A binder for CdiI, a ribonuclease toxin immunity protein from Ralstonia solanacearum, faces a surface where hydrophobic side chains lie among charged groups and exposed backbone. Covering such a site displaces water, and every polar group buried needs a new partner. All effects on binding described here, like the structures themselves, are computed rather than measured.

The target sequence is: MKGALKMDLFDAGGFRNDLDRIVKSFFNSIYDQGRFVWALKLLVKKQGCVINEDYCLFPDVEGAADPSFHFEGVMFGGPDGEVIVSEDQYDEYLNLACERYIGLCPNDFRDVGEILKGKLV

The starting nanobody is: QVQLVESGGGMVQPGGSLRLSCAASGFTFNNYFMSWVRRAPGKGPEWVSTIFPGESITNYADSVKGRFTISRDNAKNTLYLQMNSLKPEDTALYYCAAYDPAIRKQHWGQGTQVTVSS

Here is the predicted structure of the unmutated complex.
């Protein structure tokens, strides 16, 4: 039996810069934990998602007392740092993550498609 | 059911120290952003500090930077606030707060009184 490594959603050798690494590390984390579809349901509704120490957060000026939630854009982070990306960058990464996920988990194609149809613009 | 119970408050002289604790139950503590918020007599709430789920990311209000240290022990479901170099203006009811970004809900404890006076 050959020792096959589990494929990552995004390969570590392909990160372009710190922003790219931090964002892709979040998506790798939800994939590695078997929680990608669960997380996607939150993300399309712009609801925050935390898994282990990695997170994707949306602004919540009215609901959170902490001014850390008073930002513009979409925040990704974890133990190694955080970054705020634009809404357009967020949409690009989300779509890319979904494409990679379907390639690795084709049986979830319909579920991912249905969730994305419910995504608010 | 979410429960947050603060303790460790009391009376202390200016320049003194106190350590507050907040025991949490009824939720997955590790997934929550934990904060301390205080309310001085006759004033509205003032955010003091937040610690992120991973124990390493912390933020502080300018008024307490360098004097207060927030920490959490995820294994014990406990939040802490170490308060050093206390001033009379730190006198307040200190609340433990938990924020769940997935449902955009803030939960509050009952508070513990800190009084700094001669």
């Amino acid at each position: 039996m050959k020792g096959a490594l589990k494929m990552d959603l995004f390969d570590a050798g392909g990160f372009r810069n710190d922003l790219d690494r931090i964002v892709k590390s979040f998506f790798n984390s939800i994939y590695d934990q078997g929680r990608f579809v669960w997380a996607l349901k939150l993300l399309v509704k712009k609801q925050g998602c935390v898994i282990n120490e990695d997170y994707c957060l949306f602004p919540d000026v009215e609901g959170a007392a902490d001014p850390s939630f008073h930002f513009e854009g979409v925040m990704f982070g974890g133990p190694d740092g955080e970054v705020i990306v634009s809404e357009d960058q967020y949409d690009e990464y989300l779509n890319l993550a979904c494409e990679r996920y379907i390639g690795l988990c084709p049986n979830d194609f319909r579920d991912v498609g249905e969730i994305l149809k419910g995504k608010l613009v | 059911q979410v429960q947050l119970v603060e303790s460790g408050g009391g009376m202390v002289q200016p320049g003194g120290s106190l350590r507050l604790s907040c025991a949490a139950s009824g939720f997955t503590f590790n997934n929550y952003f934990m904060s301390w918020v205080r309310r001085a007599p006759g004033k509205g709430p003032e955010w003091v500090s937040t610690i992120f789920p991973g124990e390493s990311i912390t933020n502080y209000a300018d008024s307490v930077k360098g004097r207060f240290t927030i920490s959490r022990d995820n294994a014990k479901n406990t939040l802490y606030l170490q308060m050093n170099s206390l001033k009379p203006e730190d006198t307040a009811l200190y609340y433990c707060a938990a924020y769940d970004p997935a449902i955009r809900k803030q939960h509050w404890g009952q508070g513990t009184q800190v009084t700094v006076s001669s």

Numbering is sequential along each chain and follows no antibody scheme.

## Trial 1

F52V, P101T and R104F alter two binder loops. In CDR2, Phe52 rests on target Tyr55; in CDR3, Pro101 meets target Gly48 and Leu57, and Arg104 meets target Lys46 and Asp60. The predicted result is a large loss of binding. No reliable pose emerges to explain it.

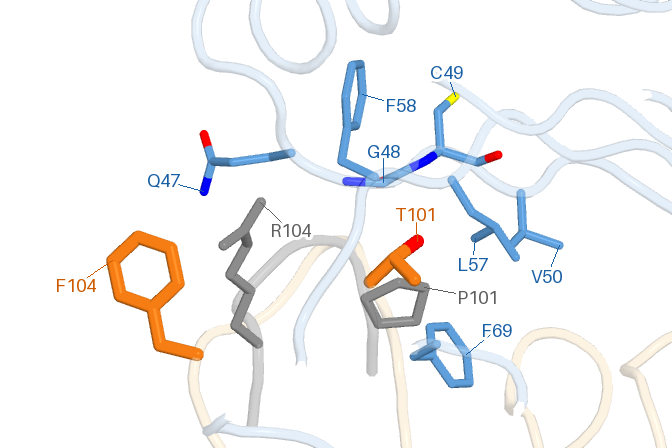
R104F and P101T laid onto the earlier pose near target Gly48, Leu57 and Phe58, with old side chains gray, new ones orange and target residues blue. Only one of the repeated predictions is pictured each time, with dashes for its possible hydrogen bonds; only those that persist from model to model count as bonds in the text.

## Trial 2

F33I replaces a CDR1 ring lying on target Val50, Leu57 and Phe69, while R104I replaces the hydrogen-bond donor to the target's Lys46 backbone. In the prediction, this mutant looks like a step backward. Its placement is uncertain, and either swap could be responsible.

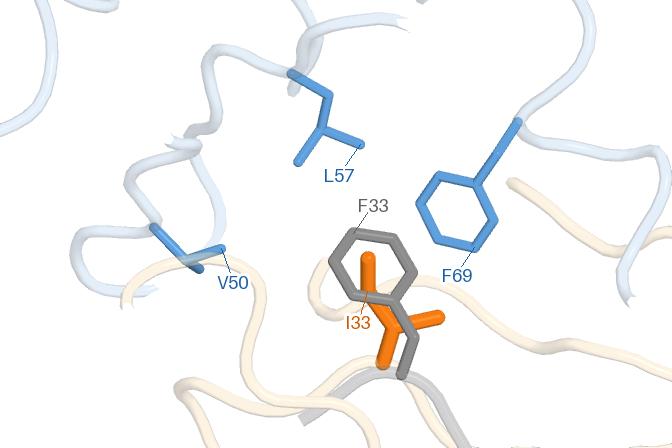
F33I beside target Val50, Leu57 and Phe69.

## Trial 3

N31E changes a CDR1 residue that grazes target Val50, and R104K changes the arginine beside target Lys46 and Asp60. With both in place, the binder is predicted to outbind the start, and both are carried forward. Glu31 forms a salt bridge with target Arg35 and packs against Val50, while Lys104 stays on target Asp60 and hydrogen-bonds to the Pro59 backbone. The new charge pair plausibly helps, although its contribution is not isolated.

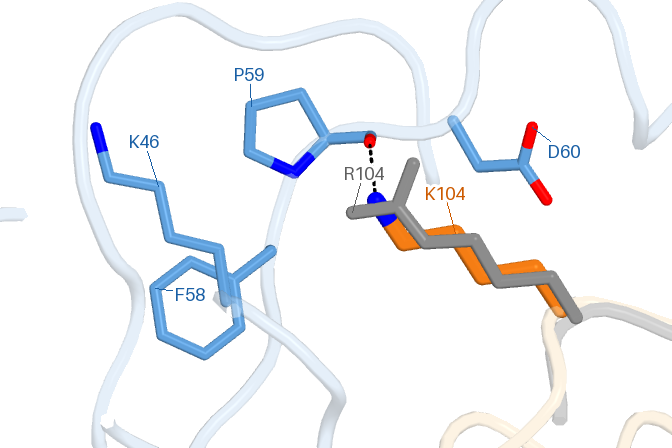
R104K among target Lys46, Pro59 and Asp60.

## Trial 4

F52R replaces the CDR2 ring now touching target Tyr55 and Ser68. The swap seems to enhance modelled affinity and is kept. Arg52 still lies against target Tyr55 and adds salt bridges to Asp66 and Glu82. Arginine probably suits this acidic patch because its long stem preserves packing while its tip supplies positive charge.

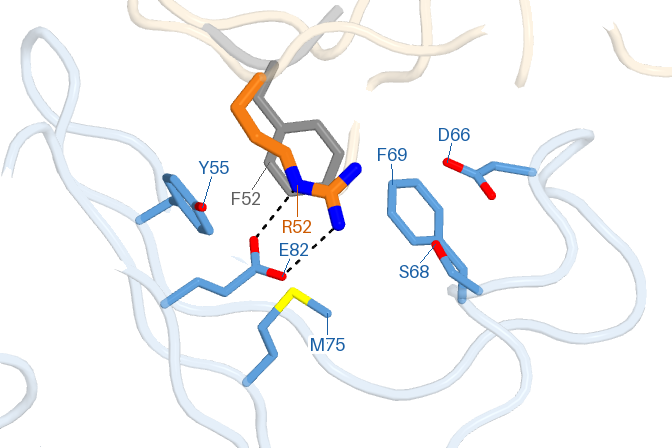
F52R with target Tyr55, Asp66 and Glu82.

## Trial 5

P53M and N59Y alter CDR2, where Pro53 contacts target Val50 and Tyr55, and Asn59 hydrogen-bonds to target Asp66 and Ser68. By computation, the pair seems binding-neutral, and it is not retained. Met53 additionally reaches target Glu53, while Tyr59 bonds to target Glu82 in place of the former partners, so gains and losses may cancel.

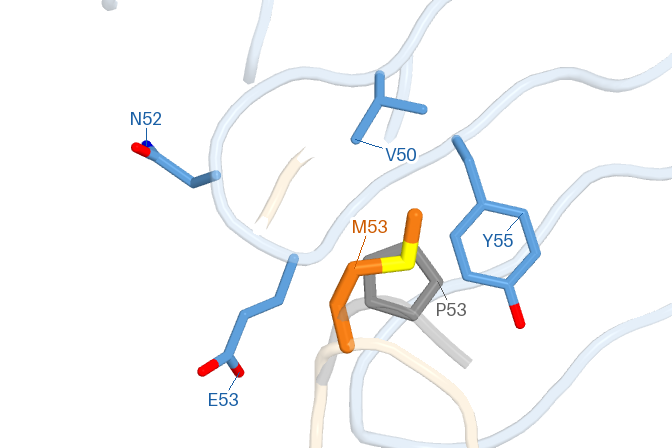
P53M near target Val50, Glu53 and Tyr55.

## Trial 6

E55G, P101A and Q106E come together. Glu55 in CDR2 has no stable target contact, Pro101 pairs backbone to backbone with target Gly48, and Gln106 in CDR3 bonds to the target's Ala65 backbone. Carrying these swaps, the binder is expected to attach more firmly, and it becomes the best design so far.

Both hydrogen bonds survive, and Glu106 settles against target Ala64 and Ala65. Binder Glu31 and Ser56 gain bonds to the target backbone at Asn52 and Pro79 respectively, although Arg52 loses its bridge to target Asp66. Glycine may relax CDR2 while removing negative charge near an acidic surface, but the credit cannot be divided.

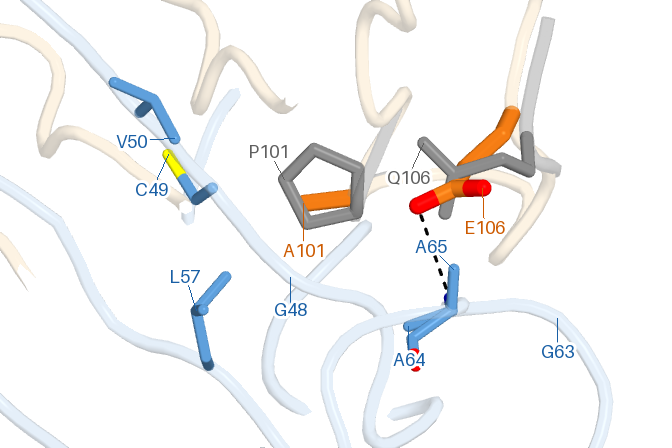
P101A and Q106E with target Gly48, Leu57, Ala64 and Ala65.

## Trial 7

N30S, E31D and K104R change a CDR1 asparagine at the interface margin, the partner of target Arg35, and the lysine on target Asp60. The prediction for this set is a loss of binding. Arg104 bonds to the target backbone at Lys46 and Pro59, and Ser30 remains peripheral, but Asp31 lacks the salt bridge. Aspartate is probably too short to reach.

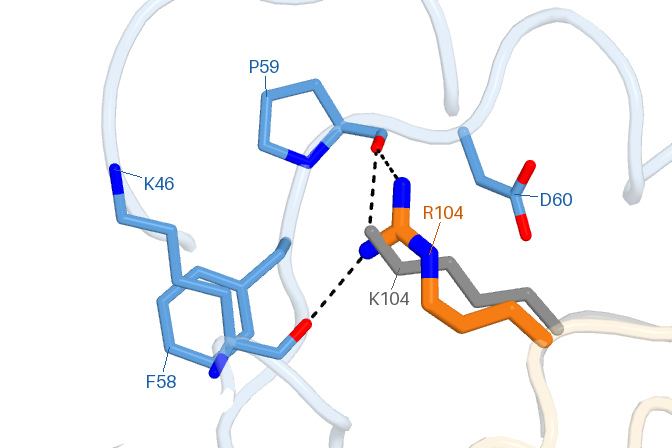
K104R beside target Lys46, Pro59 and Asp60.

## Trial 8

The swaps are G54H, Y99W and A102Q. Gly54 in CDR2 skims target Glu53; in CDR3, Tyr99 hydrogen-bonds to target Asp60, and Ala102 touches target Leu42. As modelled, the mutant looks like a setback. His54 spreads across target Glu53, Tyr55, Gly78 and Pro79, but Trp99 gives up target Asp60 and Ala64, which may outweigh the added contact.

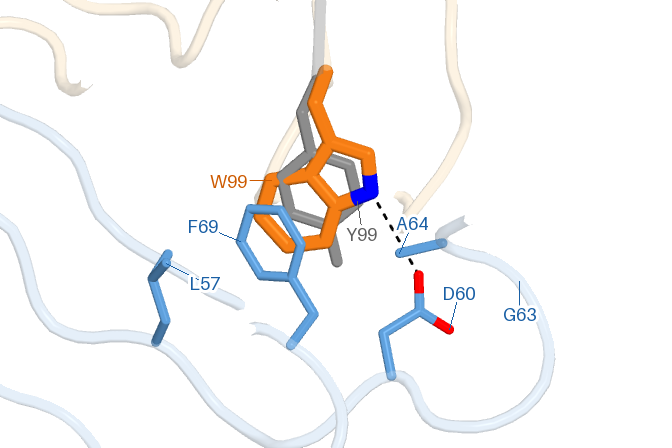
Y99W among target Leu57, Asp60, Ala64 and Phe69.

## Trial 9

A102Q alone replaces the alanine that touches target Leu42 and bonds through its backbone to target Gln47. With glutamine in place, the binder appears to match the best design so far in predicted binding, and alanine stays. The contacts are unchanged, suggesting that the previous loss arises at binder position 54 or 99.

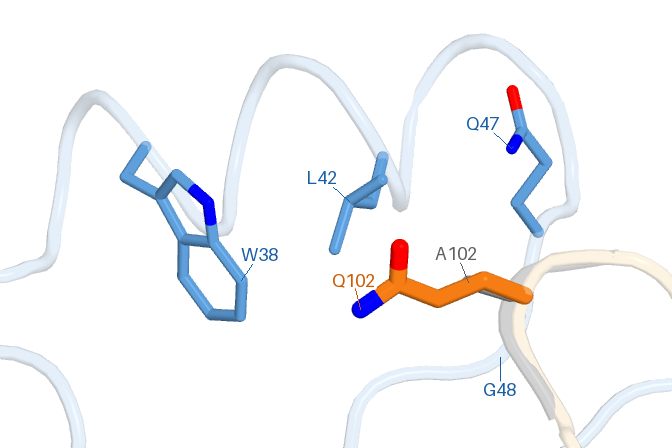
A102Q near target Trp38, Leu42 and Gln47.

## Trial 10

E31D shortens the partner of target Arg35, and G54D adds a side chain beside target Glu53. Together they seem to diminish computed affinity. The salt bridge again disappears, and Asp54 brings its negative charge close to that of target Glu53. Both effects plausibly contribute.

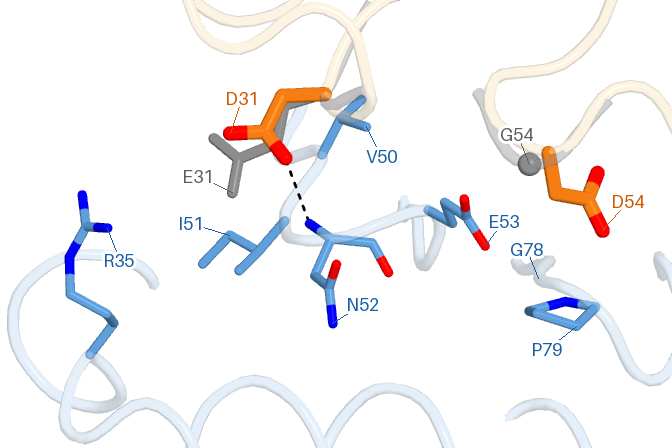
E31D and G54D with target Arg35, Val50 and Glu53.

## Trial 11

R52Y and Y99F replace the partners of target Glu82 and Asp60, respectively. In the model, the pair seems to hurt binding severely. Tyr52 keeps target Tyr55 but forms no salt bridge, and Phe99 lacks the hydroxyl that bonded to target Asp60. Packing apparently cannot substitute for these polar interactions, though their separate costs are unknown.

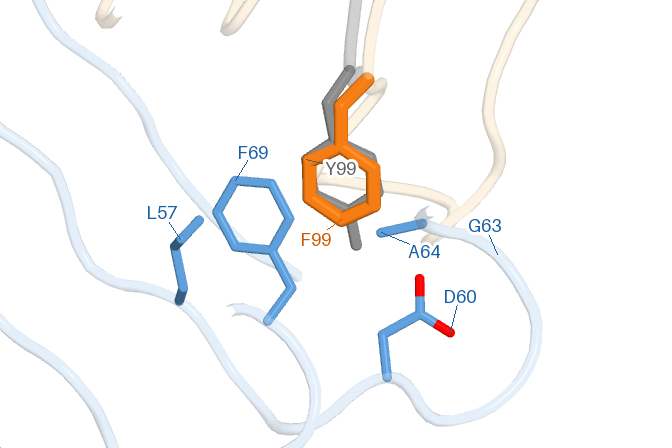
Y99F beside target Asp60, Ala64 and Phe69.

## Trial 12

P53E, S56W and A101Q change the proline on target Val50, Glu53 and Tyr55, the serine bonded to target Pro79, and the alanine on target Gly48. Carrying them, the binder is predicted to attach far less firmly. The new residues keep their neighbours, and Trp56 bonds to target Glu53, yet binder Glu31 loses target Val50, Ile51 and Asn52. Added bulk or an acid near target Glu53 may disturb the fit.

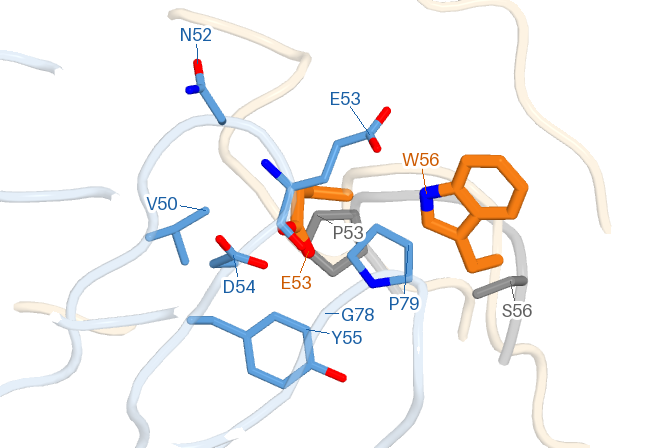
P53E and S56W near target Val50, Glu53, Tyr55 and Pro79.

## Trial 13

F33W enlarges the ring seated on target Tyr55, Leu57 and Phe69. The computed verdict is a loss of binding. Trp33 keeps these contacts and reaches target Met75, but binder Ser56 and Asn59 lose their bonds to target Pro79 and Asp66. The larger ring probably nudges CDR2 out of position.

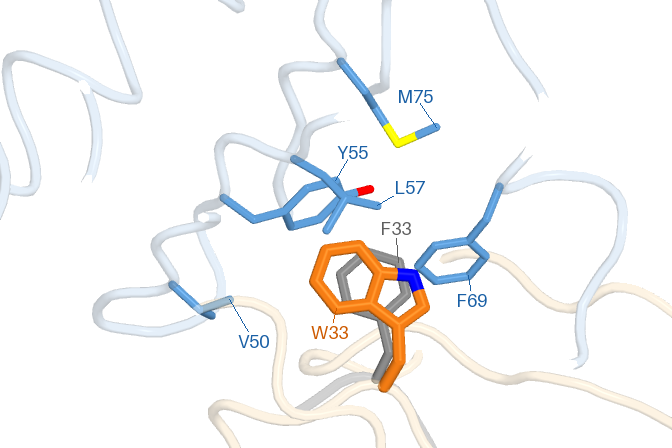
F33W among target Tyr55, Leu57, Phe69 and Met75.

## Trial 14

F33L and P53A change two residues touching target Tyr55, and A102L changes the one on target Leu42. This mutant looks like a large step backward in predicted binding. Leu102 keeps alanine's contacts, but neither Leu33 nor Ala53 reaches target Tyr55, and binder Asn59 loses its hydrogen bonds. Thinner hydrophobic packing is a likely cause.

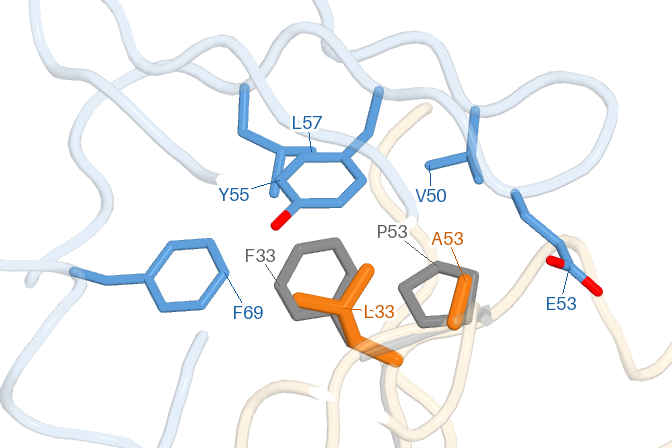
F33L and P53A with target Val50, Tyr55, Leu57 and Phe69.

## Trial 15

Y99H replaces the tyrosine spanning target Asp60, Ala64 and Phe69. With histidine in place, the binder is predicted to underperform the best design so far. His99 retains only target Phe69, suggesting that this position needs tyrosine's reach and hydroxyl to engage the target's acid.

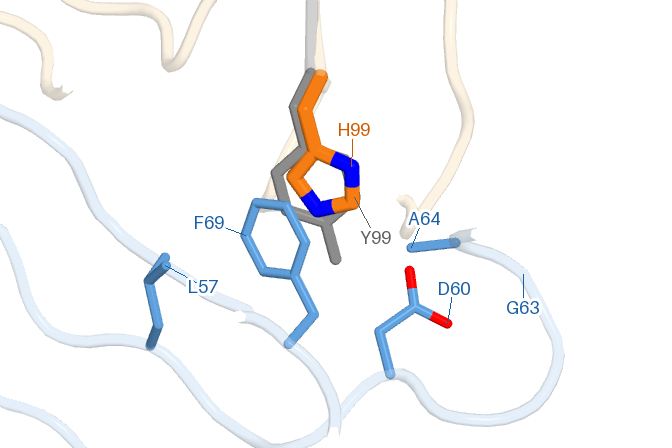
Y99H near target Asp60, Ala64 and Phe69.

## Trial 16

N30K changes the asparagine brushing target Val50, Asn52 and Glu53, and A101Y changes the alanine paired with target Gly48. The swaps seem to diminish predicted affinity sharply. Tyr101 reaches target Val50 and Leu57 but loses the backbone bond, and binder Glu31 loses its salt bridge. Crowding by tyrosine is plausible, although Lys30 could also divert the neighbouring Glu31.

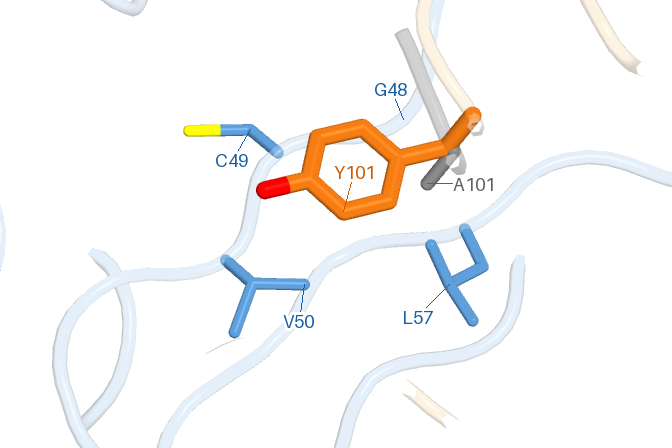
A101Y beside target Gly48, Val50 and Leu57.

## The resulting design

The best design overall comes from trial 6. It carries N31E, F52R, E55G, P101A, R104K and Q106E, and is predicted to bind far better than the start, with a confidently modelled interface.

Its sequence is: QVQLVESGGGMVQPGGSLRLSCAASGFTFNEYFMSWVRRAPGKGPEWVSTIRPGGSITNYADSVKGRFTISRDNAKNTLYLQMNSLKPEDTALYYCAAYDAAIKKEHWGQGTQVTVSS

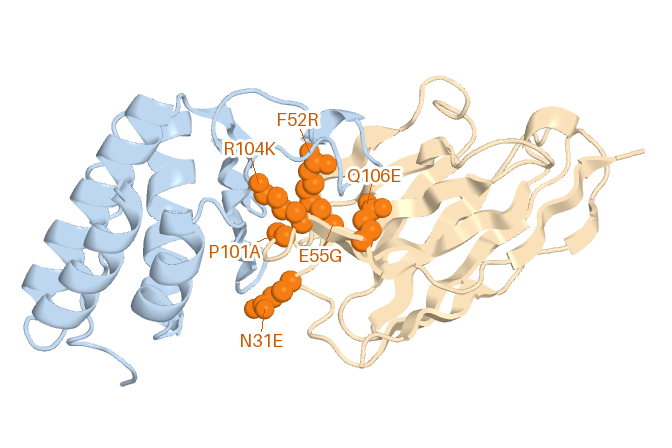
The final complex, with the target pale blue, the binder pale orange and side chains that differ from the start as orange spheres.

The predictions favor closely fitted hydrophobic packing surrounded by matched polar groups. Binder Phe33 and Pro53 cover target Val50, Tyr55, Leu57 and Phe69, with methionine apparently tolerated at 53. Single swaps support phenylalanine at 33, arginine at 52 facing target Glu82, and tyrosine at 99 facing target Asp60. Combined swaps suggest glutamate at 31 to reach target Arg35, a small residue at 101 to preserve pairing with target Gly48, and a positive side chain at 104. Binder position 102 accepts alanine or glutamine.

The predictions disfavor shortening the polar side chains at binder positions 31 and 99, resizing the ring at 33 and, less certainly, placing acids at 53 or 54 or bulk at 101. On this target, extra contact seldom appears to repay the loss of a well-placed hydrogen bond or salt bridge.